Scientist: A tyrosine at the end of an exposed strand marks this site on the bifunctional 3-hydroxyacyl-CoA dehydrogenase/thioesterase from Kiritimatiella glycovorans.

The target sequence is: MSGDRWDIPEEWAWSMEVEVRVTDLNYGGHVGNVVFLAYLQEARERFLREHGLAEADVGGGAGLIMTEAHVRYSGEVFLDDRLTVSIAVDHLRRARFDFVYRVSAAGGREVARARTVMAVFDYRARKLRPIPPELRALNTP

The starting minibinder, 67 residues long, is: SLEILDAELVEDTDNRKTFVVEAKDENGEYYYYIVYLLRDEDGEEEIRIVLVKEEEALELFEKVAQQ

The predicted pose of the binder on its target:
Amino acid sequence: MSGDRWDIPEEWAWSMEVEVRVTDLNYGGHVGNVVFLAYLQEARERFLREHGLAEADVGGGAGLIMTEAHVRYSGEVFLDDRLTVSIAVDHLRRARFDFVYRVSAAGGREVARARTVMAVFDYRARKLRPIPPELRALNTP
Amino acid sequence: SLEILDAELVEDTDNRKTFVVEAKDENGEYYYYIVYLLRDEDGEEEIRIVLVKEEEALELFEKVAQQ
């Protein structure tokens, strides 16, 4: 079911906790919408590192470029909230795939869903490359 | 990991704010994005970010600077 932007998997590949900091807050005293992008970026990097990869290096001189990001907000987050950012790989194409995310607070309350479209890019050749096998193996059925 | 170097508001309506953004990665490579901050009819908020060509982004930066 990879046709709906907001579809999420039944099981997540990986999760991390994030503690909200004062510097994450906007003028209204809650986490700013743009700050969630930083949480997603952290989740991508740490997830890849768990598998011996990095956003800058997924093998063979290639890295990942984010070509799109979509975030839908469904709840506010405040100082001292602990968040869980869950991530999975979805929608594999030849040279592109999606990361899908769920951000939840205490008690499993969903505060955001997201999807980032990633492209595998060869920095030296300056062109797209097929998704490497090691990265394809991270796909969540 | 991207460092935001510049961002300019291009459009601001009741249900949409649009920014053009210049960013740089740790390798010194430049990337340009259009960022949409959206509010739907039910008041739900979304962000949409799209990578664009440098030429397109620079035209928008210049247009805003001349206003």
């Amino acid at each position: 079911m990879s046709g709906d932007r907001w579809d999420i998997p039944e099981e997540w590949a990986w999760s991390m906790e994030v503690e909200v900091r004062v510097t994450d807050l906007n003028y209204g005293g809650h986490v700013g919408n743009v700050v969630f992008l930083a949480y997603l970026q952290e989740a991508r990097e740490r997830f890849l590192r768990e598998h011996g990869l990095a956003e800058a290096d997924v093998g063979g001189g290639a890295g990942l470029i984010m070509t799109e990001a979509h975030v839908r907000y469904s709840g506010e987050v405040f100082l001292d909230d602990r968040l869980t950012v869950s991530i999975a790989v979805d929608h594999l194409r030849r040279a592109r795939f999606d990361f899908v995310y769920r951000v939840s607070a205490a008690g499993g309350r969903e505060v955001a869903r997201a999807r980032t479209v990633m492209a595998v890019f060869d920095y030296r050749a300056r062109k797209l490359r097929p998704i490497p096998p090691e990265l394809r193996a991270l796909n969540t059925p | 990991s991207l460092e935001i170097l510049d961002a300019e508001l291009v459009e601001d309506t009741d249900n949409r704010k649009t920014f053009v953004v210049e960013a740089k990665d740790e390798n010194g490579e430049y990337y340009y994005y259009i960022v949409y901050l959206l509010r739907d009819e039910d008041g739900e908020e979304e962000i949409r970010i799209v990578l664009v060509k440098e030429e397109e982004a620079l035209e928008l930066f210049e247009k805003v600077a001349q206003q």

How do they meet?

Colleague: Every structure and binding outcome here comes from computational prediction, not measurement. Binder strand 4 pairs with that target strand: binder E45, I47, I49 and L51 form backbone hydrogen bonds with target Y73, V71, A69 and T67, respectively. On binder strand 3, E29 forms a salt bridge with target R126, Y31 rests against target I65, and Y33 contacts target M66 and hydrogen-bonds to its backbone.

Scientist: Let's compare each mutant with the template, the best design so far. What does I47V do?

Colleague: It is predicted to be neutral. Valine keeps the backbone bond and touches target Y73, but no longer reaches target N33 and V34. Elsewhere, binder L2 gains a backbone hydrogen bond to target Q41. The template keeps I47.

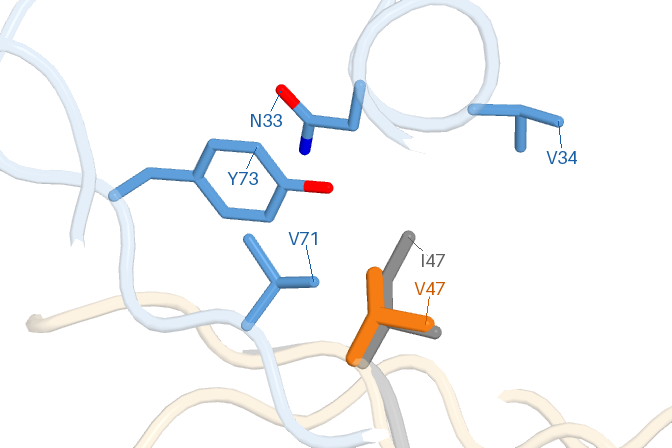
Binder I47V near target N33, V34, V71 and Y73, with the old side chain gray, the new one orange and target residues blue. Here and below, any dashes link polar atoms that lie close in one sampled model; only those that persist from model to model count as bonds in the text.

Scientist: And E46A+L51D?

Colleague: It underperforms badly in silico. In the template, E46 lies against target R72 and L51 against target T67, whereas the mutant has no reliable placement. Shortening one side chain and charging the other may undermine the strand pairing, but their effects can't be separated.

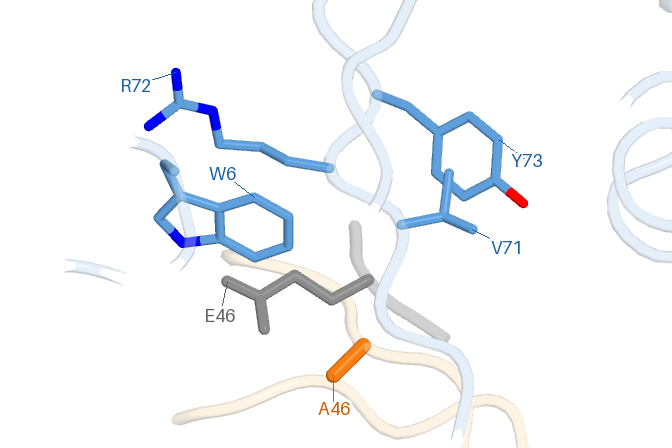
Binder E46A beside target W6, V71, R72 and Y73.

Scientist: What about S1A+Y33F+E46D?

Colleague: The predicted effect is strongly negative, and the binding mode becomes uncertain. Binder S1 only grazes target Q41, but phenylalanine lacks the hydroxyl that Y33 offers the target M66 backbone, and aspartate shortens the reach toward target R72. Any of the mutations could contribute.

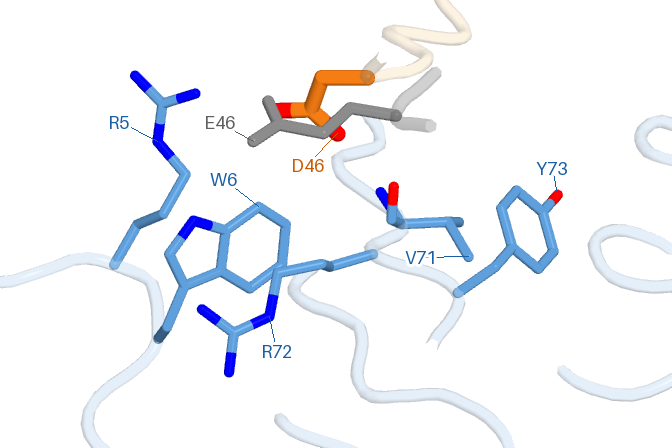
Binder E46D with target R5, W6 and R72.

Scientist: How does E46P+I47K fare?

Colleague: It is expected to reduce affinity sharply, and no dependable complex emerges. Proline may distort the strand beside target R72, while lysine brings a charge where isoleucine meets target V34 and Y73. Either explanation is plausible.

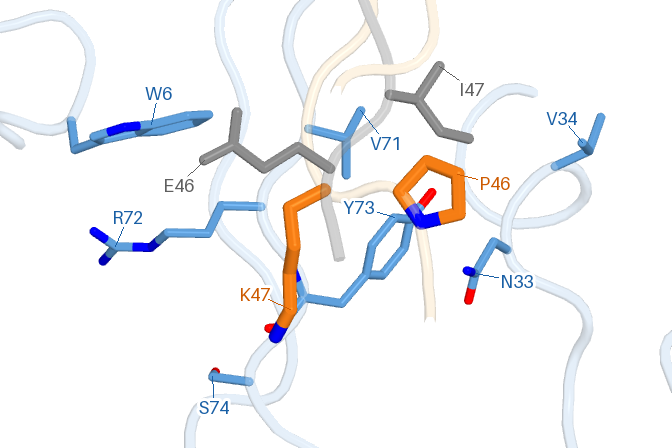
Binder E46P+I47K laid onto the template's pose, near target N33, V34, R72 and Y73.

Scientist: And K53S, in a loop?

Colleague: Predicted affinity is essentially unchanged. Neither lysine nor serine makes lasting contact with the target, and the starting design remains the template.

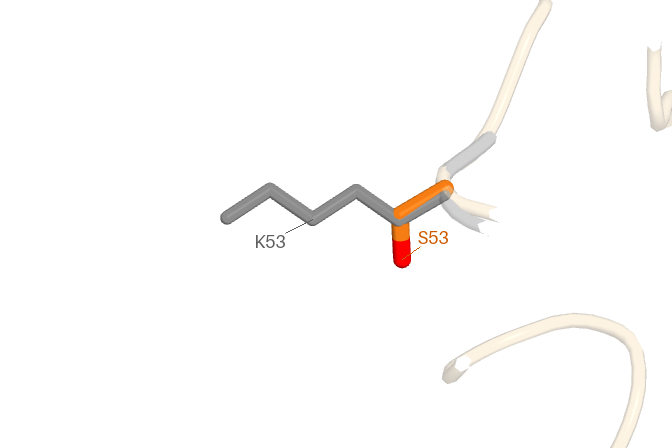
Binder K53S, with no target residue close enough to show.

Scientist: What does E44Q do, on strand 4?

Colleague: It outperforms the template in silico. Glutamate merely brushes target R72, whereas glutamine settles against it and hydrogen-bonds to the target Y73 backbone. An amide can donate a hydrogen bond where a carboxylate cannot, which may explain the gain. Q44 is carried forward.

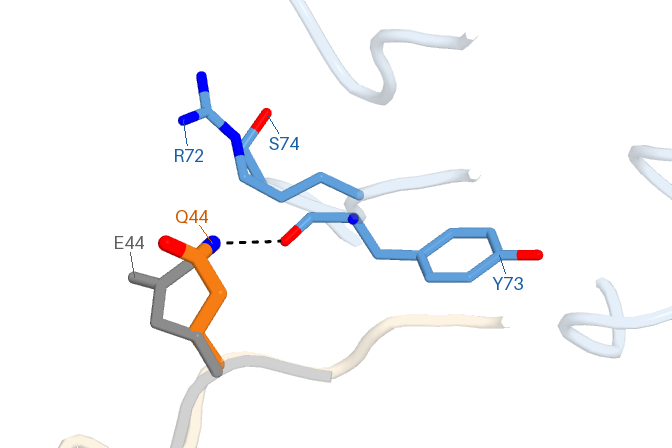
Binder E44Q beside target R72, Y73 and S74.

Scientist: And S1Y+Q44E+E45D?

Colleague: That combination is predicted to be deleterious. Binder Y1 gains contacts with target Q41, E42 and E45, and binder E26 reaches target A56. Binder D45 preserves the bonds to target N33 and Y73 and now rests on that tyrosine. However, reverting position 44 gives up its R72 packing and Y73 backbone bond. That is the likeliest cost, given E44Q alone.

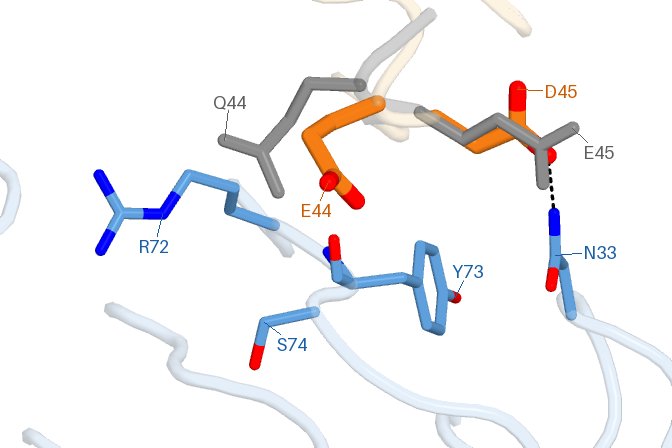
Binder Q44E+E45D with target N33, R72, Y73 and S74.

Scientist: What happens with I49V?

Colleague: It performs on a par with the template in silico. Valine touches target L37 and A69 as isoleucine does and keeps the backbone bond, so the extra carbon seems dispensable. Binder L2, L37 and E45 gain contacts with target Q41, V34 and Y73, respectively, but the template stays as it is.

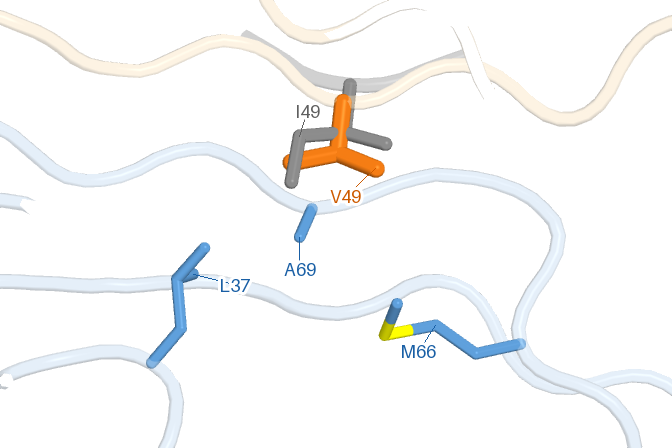
Binder I49V near target L37, M66 and A69.

Scientist: And N27F, in a loop?

Colleague: The predicted effect is neutral, so it isn't adopted here. Asparagine has no stable partner, while the phenyl ring reaches target A56 and Y123. The contacts don't explain why this brings no gain.

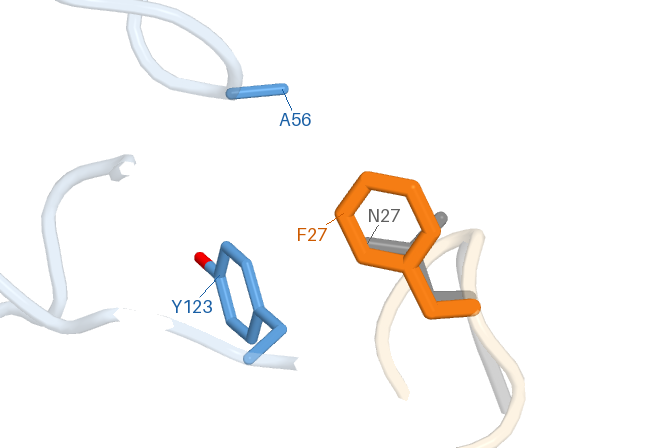
Binder N27F beside target A56 and Y123.

Scientist: What about I47M+I49V?

Colleague: The pair is expected to enhance affinity, and both mutations join the template. Methionine keeps contact with target V34 and Y73 and extends its packing to target L37 and V71, suggesting that a long, flexible side chain fits this hydrophobic patch better. V49 behaves as before. Since I49V alone is predicted to be neutral, I47M probably drives the gain, though it might need the smaller neighbour.

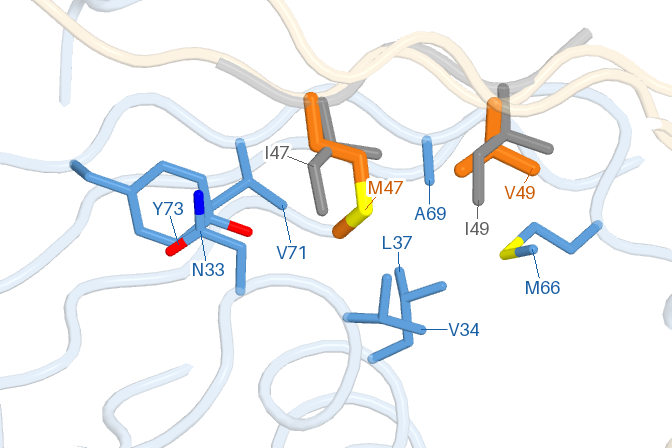
Binder I47M+I49V among target V34, L37, A69, V71 and Y73.

Scientist: How does L2H+E46D+L51H compare?

Colleague: It underperforms in silico. H2 loses leucine's faint touch on target Q41. D46 forms a salt bridge with target R72 but leaves target W6, while H51 still holds target T67. On strand 3, the salt bridge to target R126, the packing against target I65 and the bond to target M66 all disappear. This mutant alone can't show which mutation is responsible.

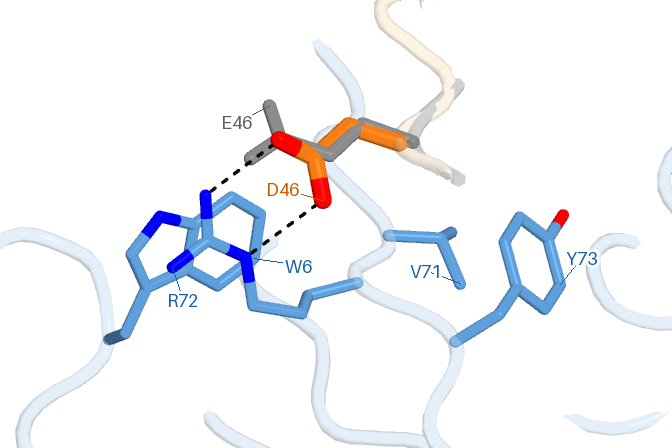
Binder E46D near target W6, V71, R72 and Y73.

Scientist: And L51H by itself?

Colleague: Its predicted effect is negative. Histidine retains leucine's contacts with target T67, yet binder Y33 lets go of target M66, and binder L37 of target V34. The more polar ring may unsettle the surrounding interface, which could also partly explain the previous mutant. L51 stays.

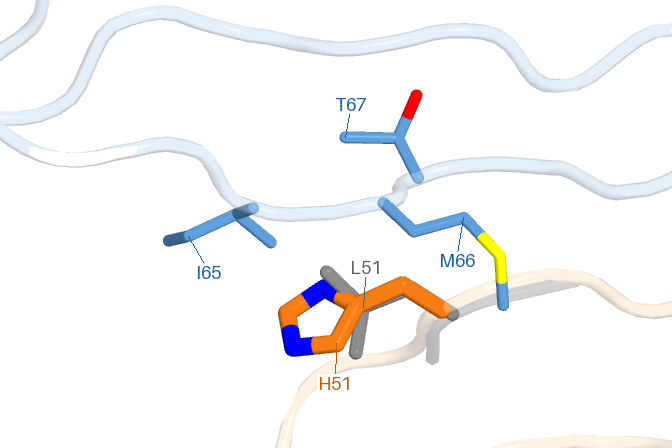
Binder L51H beside target I65, M66 and T67.

Scientist: What about A7M+N27F+V64A?

Colleague: It is predicted to be beneficial and becomes the template. None of the replaced residues steadily engages the target. Now M7, on strand 1, reaches target V34, and F27 lies against target A56, while A64 in the helix stays out of contact. Broader hydrophobic coverage may help, but N27F alone looks neutral on an earlier template, and no single mutation can take the credit.

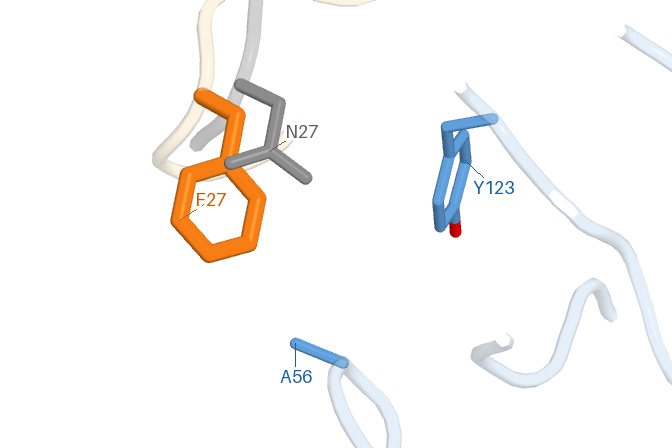
Binder N27F with target A56 and Y123.

Scientist: And D6E, on strand 1?

Colleague: No real change in affinity is expected. Neither acidic side chain has a consistent target partner, so D6 remains.

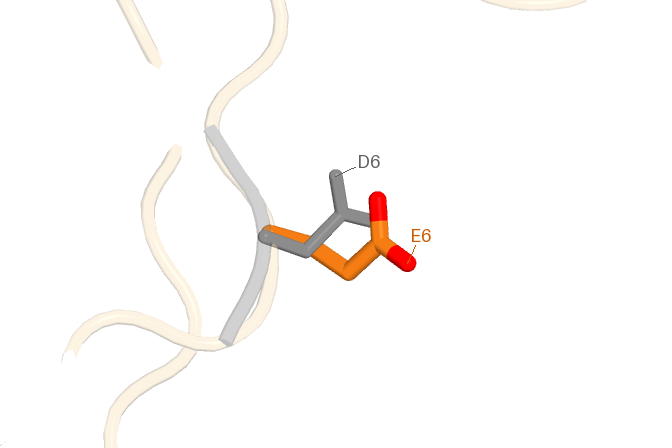
Binder D6E, with no target residue near enough to draw.

Scientist: What does V50K do?

Colleague: It is predicted to be neutral and isn't kept. Although on the pairing strand, both valine and lysine only skim target T67, which probably explains why the charge is tolerated.

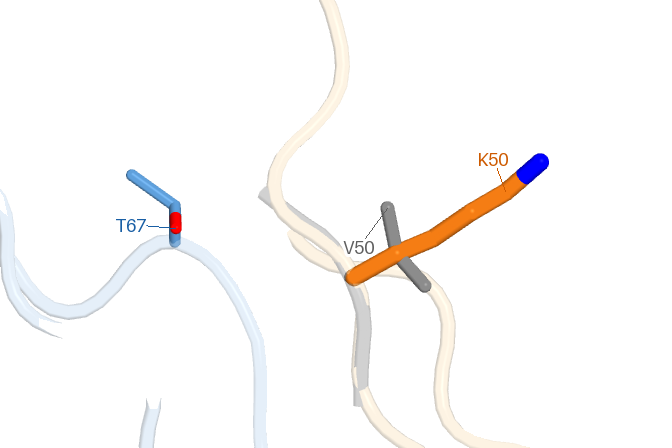
Binder V50K near target T67.

Scientist: And F27W?

Colleague: It roughly matches the template in silico. Either ring rests on target A56, so the larger one finds no new partner. Binder R48 no longer sits close to the like-charged target R5, without evident benefit. F27 stays.

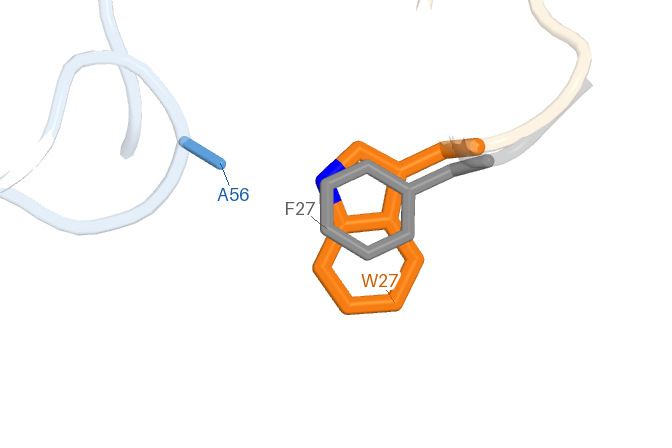
Binder F27W beside target A56.

Scientist: Which design comes out best overall?

Colleague: The one carrying A7M+N27F+E44Q+I47M+I49V+V64A. It far outperforms the start in silico, with a confidently predicted interface.

Its sequence is: SLEILDMELVEDTDNRKTFVVEAKDEFGEYYYYIVYLLRDEDGQEEMRVVLVKEEEALELFEKAAQQ

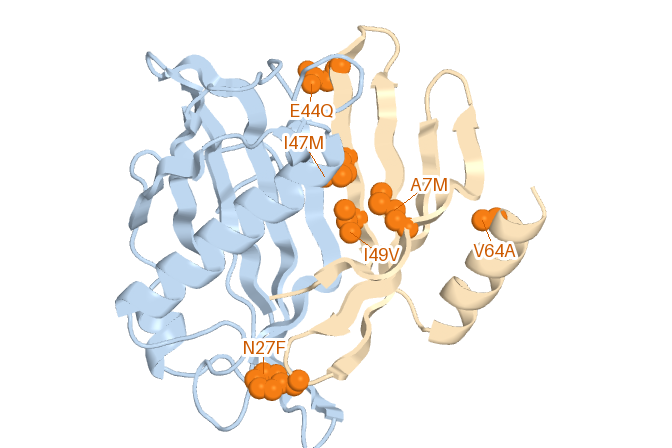
The whole final complex, with the target pale blue, the binder pale orange and side chains that differ from the start as orange spheres.

Scientist: So what does this target want from a binder?

Colleague: The predictions favor a strand paired along target T67 to Y73. On the binder, that means an amide at 44, an acid at 45 bonding to target N33, methionine at 47 for the hydrophobic patch, valine or isoleucine at 49, and leucine at 51. Alongside, binder E29, Y31 and Y33 supply a charge for target R126 and aromatic rings for target I65 and M66. Hydrophobic residues at binder positions 7 and 27 are favored in combination with A64.

The predictions argue against histidine at binder position 51. Aspartate there, lysine at 47, phenylalanine at 33 and replacements of E46 also warrant caution, although each appears only together with other mutations.